User: The target is a BolA family transcriptional regulator from Vitrella brassicaformis: MGPVYDAIERKLTEELSPTSLEIVDESAGHADHLGMQEEPHKFAGGETHFRIDVTSEMFEGLSRVKRHQLVYKILDEEIKNAIHAISINAQAPE

The starting binder is an antibody Fv: VH: QVQLVQSGAEVKKPGSSVKVSCKASGGTFNKQTISWVRQAPGQGLEWMGRINPKNRKANYAQKFQGRVTITADKSTSTAYMELSSLRSEDTAVYYCARKKENQPPYGAGFSYWGQGTLVTVSS VL: DIQMTQSPSSVSASVGDRVTITCRASQGIDEALAWYQQTPGKAPKLLIYAASSLESGVPSRFSGSGSGTDFTLTISSLQPEDFATYYCQQAWLFRFTFGPGTKVDIK

Predicted starting complex, target first:
Amino acid sequence: MGPVYDAIERKLTEELSPTSLEIVDESAGHADHLGMQEEPHKFAGGETHFRIDVTSEMFEGLSRVKRHQLVYKILDEEIKNAIHAISINAQAPE
Amino acid sequence: QVQLVQSGAEVKKPGSSVKVSCKASGGTFNKQTISWVRQAPGQGLEWMGRINPKNRKANYAQKFQGRVTITADKSTSTAYMELSSLRSEDTAVYYCARKKENQPPYGAGFSYWGQGTLVTVSS
Amino acid sequence: DIQMTQSPSSVSASVGDRVTITCRASQGIDEALAWYQQTPGKAPKLLIYAASSLESGVPSRFSGSGSGTDFTLTISSLQPEDFATYYCQQAWLFRFTFGPGTKVDIK
């Protein structure tokens, strides 16, 4: 696993204490690199596209927009410096 | 109706450990987290950590990471906080605290508090 | 961790006064802020949660406002039982933090 993946996993685990967390690096499927053409130095590390499925009790009572905002704030550094595209599925536990 | 009853005061020597208990009653034990908060004499409140009794997952404040262990026993409706490698600066009243059972965790405060347990660390 | 500050550190006031206490977070926490009252020898008592929601059983002279980084607790008309120390607490992340406290003393 690469350093961006490790940072996402660490930060989400520490800040949200998730009951489930799945992080998928989808960067290989974007080898044609629409986003890398725009910012080639940002995306040279190869970890640019992620799908995140996270379940946390912190999301109870929050709108989908609020849940996404929380995840974005936690991952601000990675989004600014490495991630071109991120897909977030944020759920409360049953 | 919800009550949190803590174990009694303790006097400890530097370098030892202390384990404080918090027995919950009047609600459903595993439907809300239990937090631990301490207060040194004349000082403010410090959150130490929490446990979710349902899945036994604990989270700790950065300051206490590596020295504190928080556990829960569903069969006795009791949470425990153990602090190791005690120093004189650890002299404080230790509280357990809970949010309301039906309150979402985001933005929630602690509605229920134990009576506090004085731990004195002196040589 | 998110650092919390409070102002003033203490205030002297009389019964009937309007008292305003401020709390500042080191980063944005939206509305995830609680206020507590503590008298000596007792556990803290929750007053306000989610920045502005009044806890059940708390008198309506207490109110909270603010969002983001700046928050205010207001006591509209101070009563004798309100002489205490007041703490804010961020509830944005599971690693909660308290402010240092504001002591409200009789003038």

Where does it sit?

Model: Its heavy chain (HC) and light chain (LC) meet the target around Glu15 to Ser17, Glu57 to Leu62, and the helix carrying Lys66, Leu70 and Lys73. Numbering is sequential along each chain, and residues without HC or LC are the target's. Every structure and outcome here is computed, not measured.

User: One variant changes HC proline 105 to leucine and LC phenylalanine 94 to methionine. The proline touches Glu57, Met58 and Glu60; the phenylalanine, Leu16, Ser17, Glu57 and Met58. Where does it land relative to the start?

Model: Above it in the predictions, so it becomes the baseline. LC Met94 keeps those partners, HC Leu105 gives up Glu60, and HC Tyr106 gains a hydrogen bond to Lys66. Flexible hydrophobic side chains may fit better around Met58, though neither mutation can be credited alone.

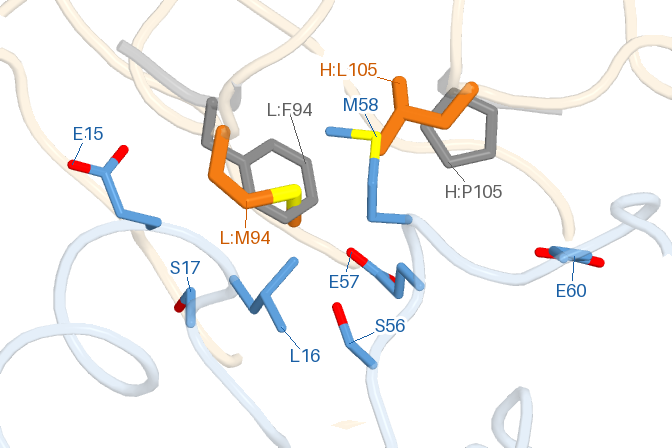
HC proline 105 to leucine and LC phenylalanine 94 to methionine near Leu16, Glu57 and Met58, with old side chains gray, new ones orange and target residues blue. In every panel, a dashed line is a polar contact in that particular model; the discussion ignores those that don't recur across predictions.

User: How do HC asparagine 59 to threonine and HC leucine 105 to tyrosine affect recognition? The asparagine hydrogen-bonds to Ser17, and the leucine lies against Glu57 and Met58.

Model: Predicted recognition suffers, so the baseline stays. HC Tyr105 adds a hydrogen bond to Glu57, but HC Arg50 loses its salt bridge there, and HC Thr59 only grazes Glu14 and Ser17. The lost polar contacts may outweigh the new one.

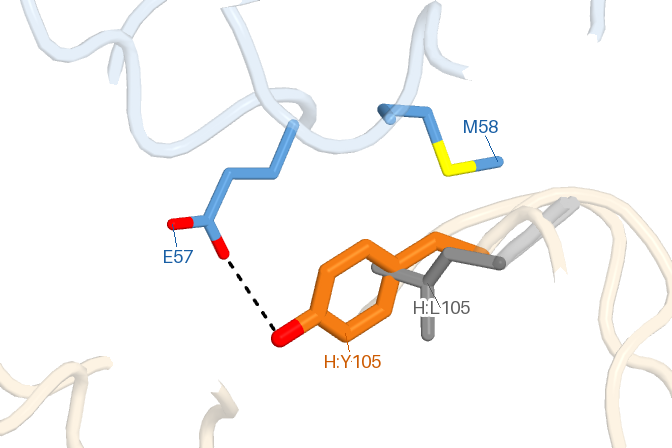
HC leucine 105 to tyrosine, beside Glu57 and Met58.

User: HC Glu101 has no steady contact, while LC Trp92 rests on Leu70 and Lys73. Do HC glutamate 101 to aspartate and LC tryptophan 92 to phenylalanine improve binding?

Model: No, predicted binding is neither better nor worse, and neither is kept. HC Asp101 also lacks steady contact, and LC Phe92 covers the same residues, suggesting that one ring is enough.

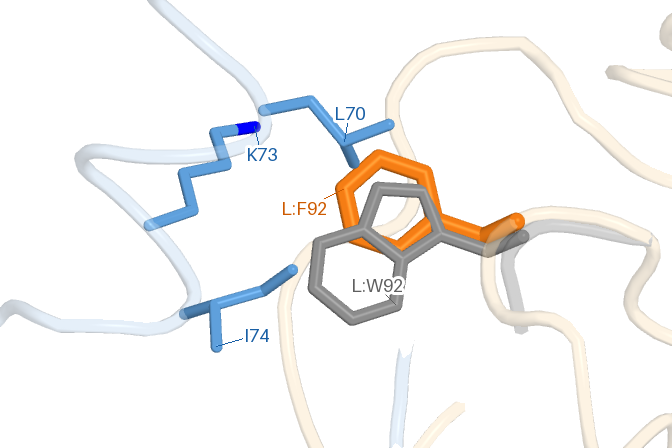
LC tryptophan 92 to phenylalanine, beside Leu70, Lys73 and Ile74.

User: Would LC methionine 94 to isoleucine with LC arginine 95 to proline compromise the hold? The methionine touches Leu16, Ser17, Glu57 and Met58, and the arginine hydrogen-bonds to Glu14's backbone.

Model: Yes, the predicted hold is far worse, so both are dropped. The variant has no reliable placement from which to read contacts. Proline cannot donate that hydrogen bond and may distort the loop, but the branched isoleucine could also contribute.

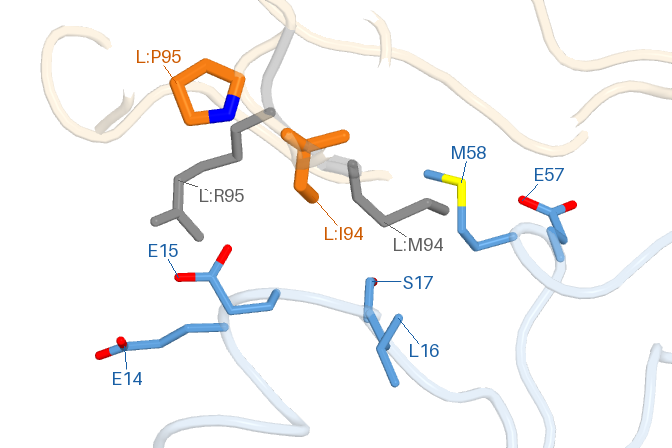
LC methionine 94 to isoleucine and LC arginine 95 to proline, laid onto the earlier pose near Glu14, Glu15 and Met58.

User: Take LC alanine 91 to serine with LC tryptophan 92 to phenylalanine. The alanine has no steady contact; the tryptophan meets Leu70 and Lys73. Where does this land?

Model: Above the baseline in the predictions, and both carry forward. LC Phe92 keeps those partners, LC Met94 adds Glu15, and HC Asn59 trades its Ser17 hydrogen bond for packing. The earlier phenylalanine variant shows those shifts too, so contacts don't explain the gain. LC Ser91, without steady contact itself, may influence loop shape.

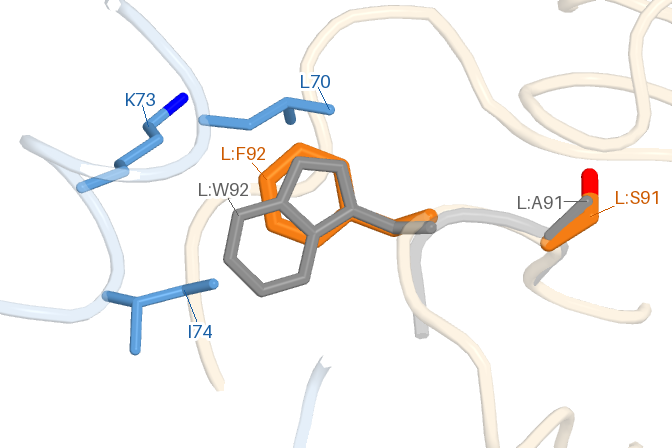
LC tryptophan 92 to phenylalanine and LC alanine 91 to serine, near Leu70 and Lys73.

User: What happens to recognition with HC proline 53 to isoleucine and LC phenylalanine 96 to tryptophan? Neither old residue steadily touches the target.

Model: Predicted recognition improves, making this the baseline. Neither new residue makes steady contact either, but HC Pro104 now reaches Leu62, and LC Leu93 reaches Met58 and Leu70, while HC Asn59 leaves Ser17. The pair may work indirectly, settling the loops against the hydrophobic surface.

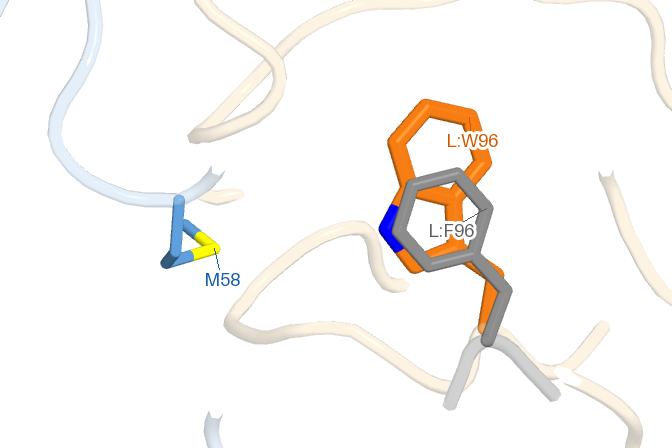
LC phenylalanine 96 to tryptophan, shown with Met58.

User: HC Tyr106 touches Met58, Leu62, Lys66 and Leu70, hydrogen-bonding to Lys66. LC Leu93 touches Glu15, Met58, Leu70 and Ile74. Do HC tyrosine 106 to tryptophan and LC leucine 93 to threonine improve binding?

Model: No, they are a predicted regression and are set aside. HC Trp106 loses Leu70 and the hydrogen bond, LC Thr93 retains only Glu15, and LC Asp30 loses its Lys66 salt bridge. Threonine is probably too short and polar for this patch, and tryptophan lacks tyrosine's hydroxyl.

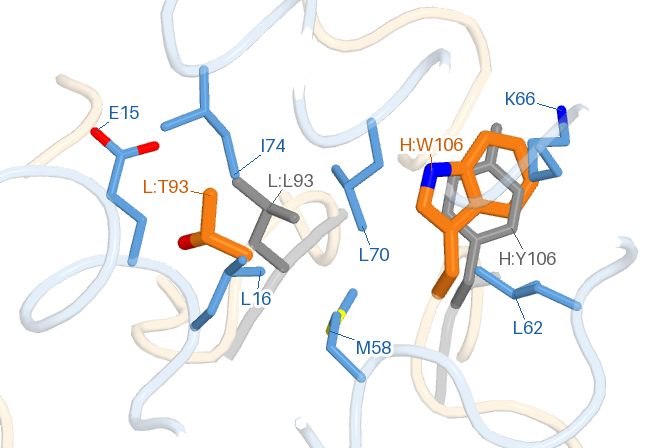
HC tyrosine 106 to tryptophan and LC leucine 93 to threonine, around Met58, Lys66 and Leu70.

User: Would HC lysine 54 to asparagine with HC leucine 105 to phenylalanine weaken the hold? The lysine hydrogen-bonds to Glu94's backbone; the leucine contacts Glu57 and Met58.

Model: Yes, the predicted hold falls sharply, and the baseline stands. HC Asn54 has no steady contact, and HC Phe105 retains only Glu57. Shorter reach at one position or an awkward ring at the other could be responsible.

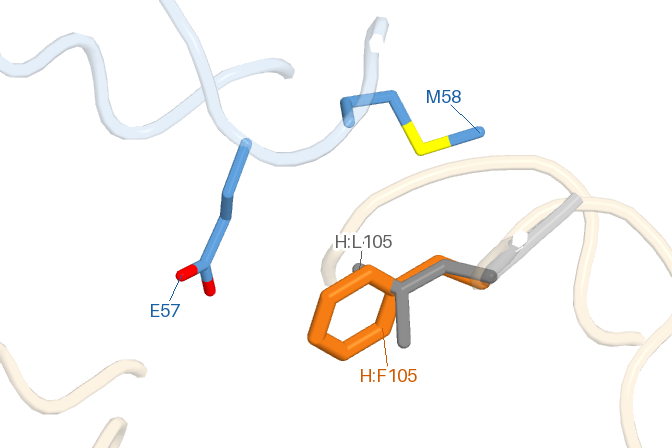
HC leucine 105 to phenylalanine, beside Glu57 and Met58.

User: Consider HC asparagine 52 to serine and LC methionine 94 to leucine. The asparagine touches and hydrogen-bonds to Glu57; the methionine meets Glu15, Leu16, Ser17 and Met58. Where does the variant land?

Model: On par in the predictions, leaving the baseline unchanged. HC Ser52 keeps the hydrogen bond, and LC Leu94 swaps Glu15 for Glu57. HC Thr33 loses its bond to Glu57, while HC Lys54 gains a salt bridge with Glu60. Both replacements seem to preserve the needed chemistry.

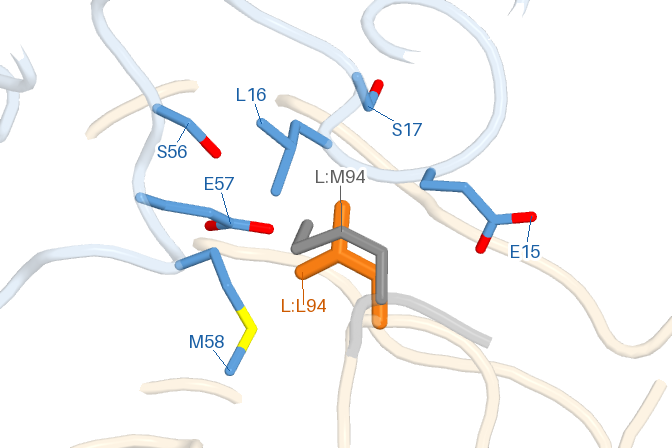
LC methionine 94 to leucine, near Leu16, Ser17, Glu57 and Met58.

User: How is recognition affected by pairing HC asparagine 52 to serine, at that Glu57 contact, with HC lysine 57 to threonine? The lysine lies against Ser17.

Model: Predicted recognition looks essentially the same, and neither is adopted. HC Ser52 again bonds to Glu57, HC Lys54 again pairs with Glu60, and HC Thr57 merely brushes Glu57. The lysine's contact with Ser17 appears dispensable.

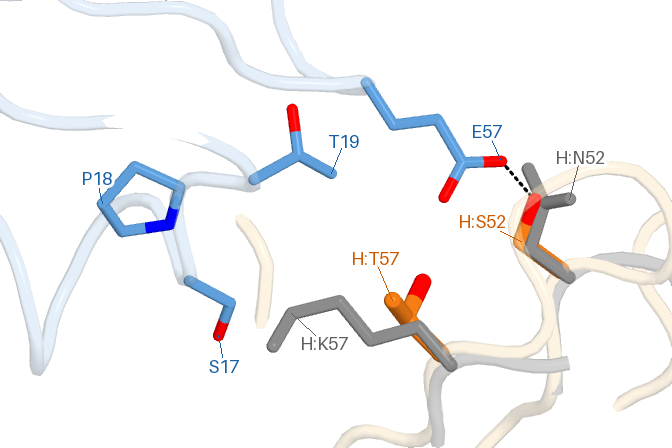
HC lysine 57 to threonine and HC asparagine 52 to serine, near Ser17 and Glu57.

User: Do HC lysine 54 to tyrosine and HC tyrosine 106 to glutamate improve binding? The lysine bonds to Glu94's backbone; the tyrosine spans Met58, Leu62, Lys66 and Leu70.

Model: No, they bring a large predicted regression and are discarded. The binder takes a different pose, with HC Tyr54 against Phe43 and His84, and HC Glu106 forming a salt bridge with Arg64. A carboxylate probably suits the original, largely hydrophobic patch poorly.

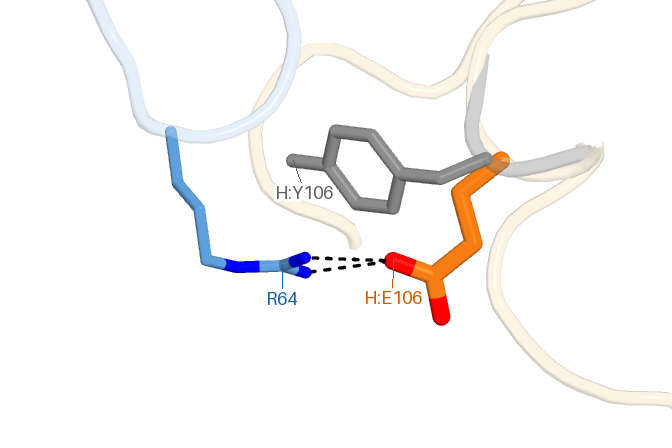
HC tyrosine 106 to glutamate beside Arg64, with the old binder laid onto the new pose.

User: LC Asp30 forms salt bridges with Lys66 and Lys73, and LC Phe92 rests on Leu70 and Lys73. Would LC aspartate 30 to glutamate with LC phenylalanine 92 to tryptophan compromise the hold?

Model: Unlikely; the predicted hold stays about the same, as does the baseline. LC Glu30 pairs only with Lys66, and LC Trp92 keeps the ring's contacts. Retaining an acid and an aromatic seems sufficient.

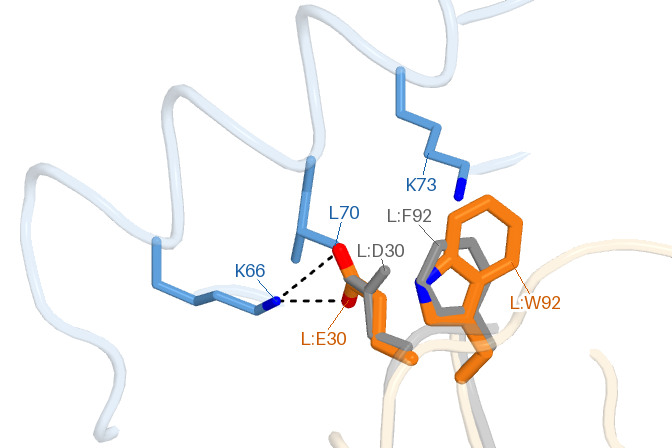
LC phenylalanine 92 to tryptophan and LC aspartate 30 to glutamate, near Lys66, Leu70 and Lys73.

User: Where does HC proline 104 to glutamine with HC leucine 105 to arginine land? The proline touches Gly61 and Leu62; the leucine, Glu57 and Met58.

Model: Far below the baseline in the predictions, so it is dropped. HC Arg105 keeps its partners and adds a salt bridge with Glu57, but HC Gln104 only skims the target. HC Thr33 loses its Glu57 bond, and LC Leu93 leaves Met58 and Leu70. The new charge pair apparently cannot offset the looser packing.

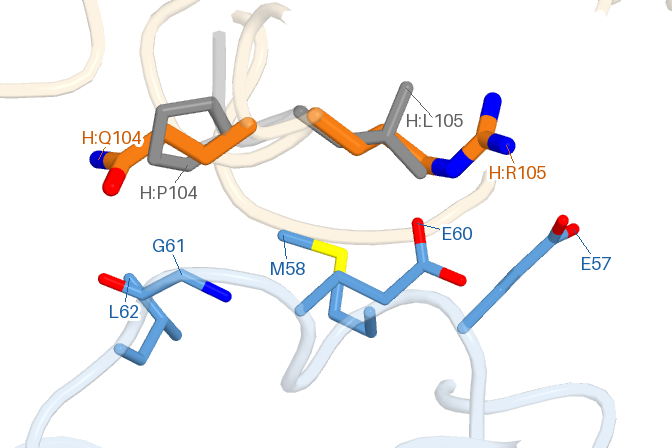
HC leucine 105 to arginine and HC proline 104 to glutamine, near Glu57, Met58, Gly61 and Leu62.

User: What do HC tyrosine 106 to isoleucine and LC leucine 93 to glutamine do to recognition? Both old residues touch Met58 and Leu70, the tyrosine also Leu62 and Lys66, and the leucine also Glu15 and Ile74.

Model: Predicted recognition suffers badly, and neither is kept. HC Ile106 reaches only Met58, LC Gln93 hardly meets Glu15 and Met58, and LC Phe92 loses Leu70. Uncovering this hydrophobic surface is the likely cost.

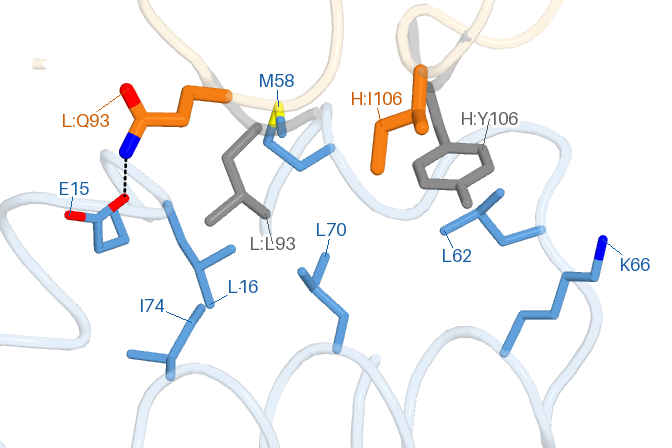
HC tyrosine 106 to isoleucine and LC leucine 93 to glutamine, around Met58, Leu62, Leu70 and Ile74.

User: HC Asn52 hydrogen-bonds to Glu57, while LC Arg95 bonds to Glu14's backbone and forms a salt bridge with Glu15. Do HC asparagine 52 to glutamate and LC arginine 95 to glutamine improve binding?

Model: No, predicted binding is far worse, and the baseline stays. HC Glu52 puts negative charge beside Glu57, and LC Gln95 has no steady contact. New hydrogen bonds from HC Asn55 to Glu57 and HC Lys57 to Ser17 seem unable to offset the repulsion and lost contacts.

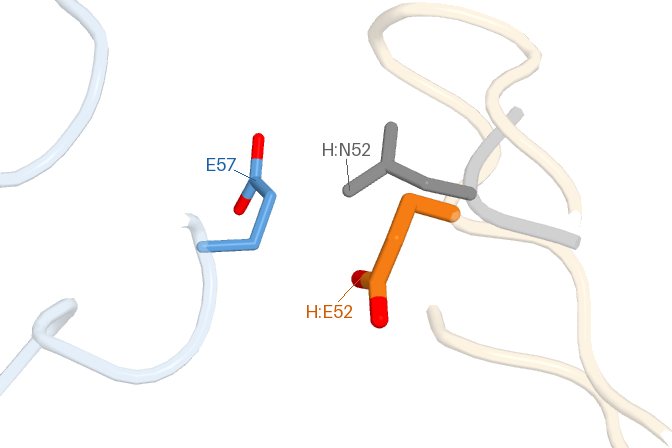
HC asparagine 52 to glutamate, beside Glu57.

User: Which design comes out best overall?

Model: The one carrying HC Ile53 and Leu105 with LC Ser91, Phe92, Met94 and Trp96. It has a confidently modelled interface and is predicted to bind far better than the start: VH: QVQLVQSGAEVKKPGSSVKVSCKASGGTFNKQTISWVRQAPGQGLEWMGRINIKNRKANYAQKFQGRVTITADKSTSTAYMELSSLRSEDTAVYYCARKKENQPLYGAGFSYWGQGTLVTVSS VL: DIQMTQSPSSVSASVGDRVTITCRASQGIDEALAWYQQTPGKAPKLLIYAASSLESGVPSRFSGSGSGTDFTLTISSLQPEDFATYYCQQSFLMRWTFGPGTKVDIK

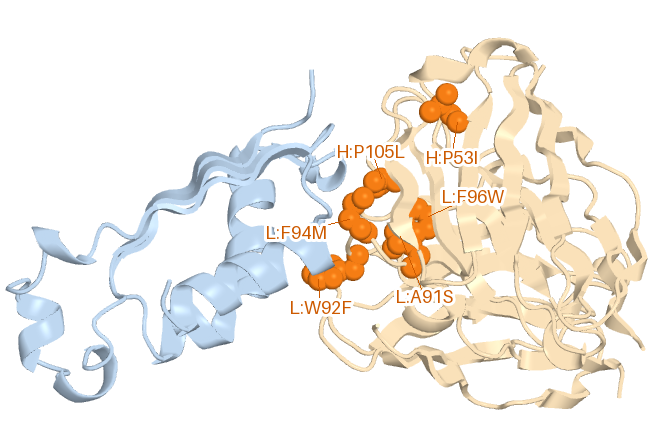
The final complex, with the target pale blue, the binder pale orange and side chains that differ from the start as orange spheres.

User: What does this target want from a binder?

Model: The predictions favor hydrophobic cover over Met58, Leu62, Leu70 and Ile74, supplied by HC Pro104, HC Leu105, HC Tyr106 and LC Leu93, with methionine or leucine at LC 94 and phenylalanine or tryptophan at LC 92. Around that, they favor small hydrogen-bond donors at HC 33 and HC 52 for Glu57, HC Lys54 toward Glu94's backbone, LC Arg95 for Glu14 and Glu15, and an acid at LC 30 for Lys66.

Because the mutations come in pairs, individual blame remains uncertain. Still, the predictions argue against an acid facing Glu57, rings or arginine at HC 105, polar residues at LC 93, and giving up HC Lys54, HC Tyr106 or LC Arg95.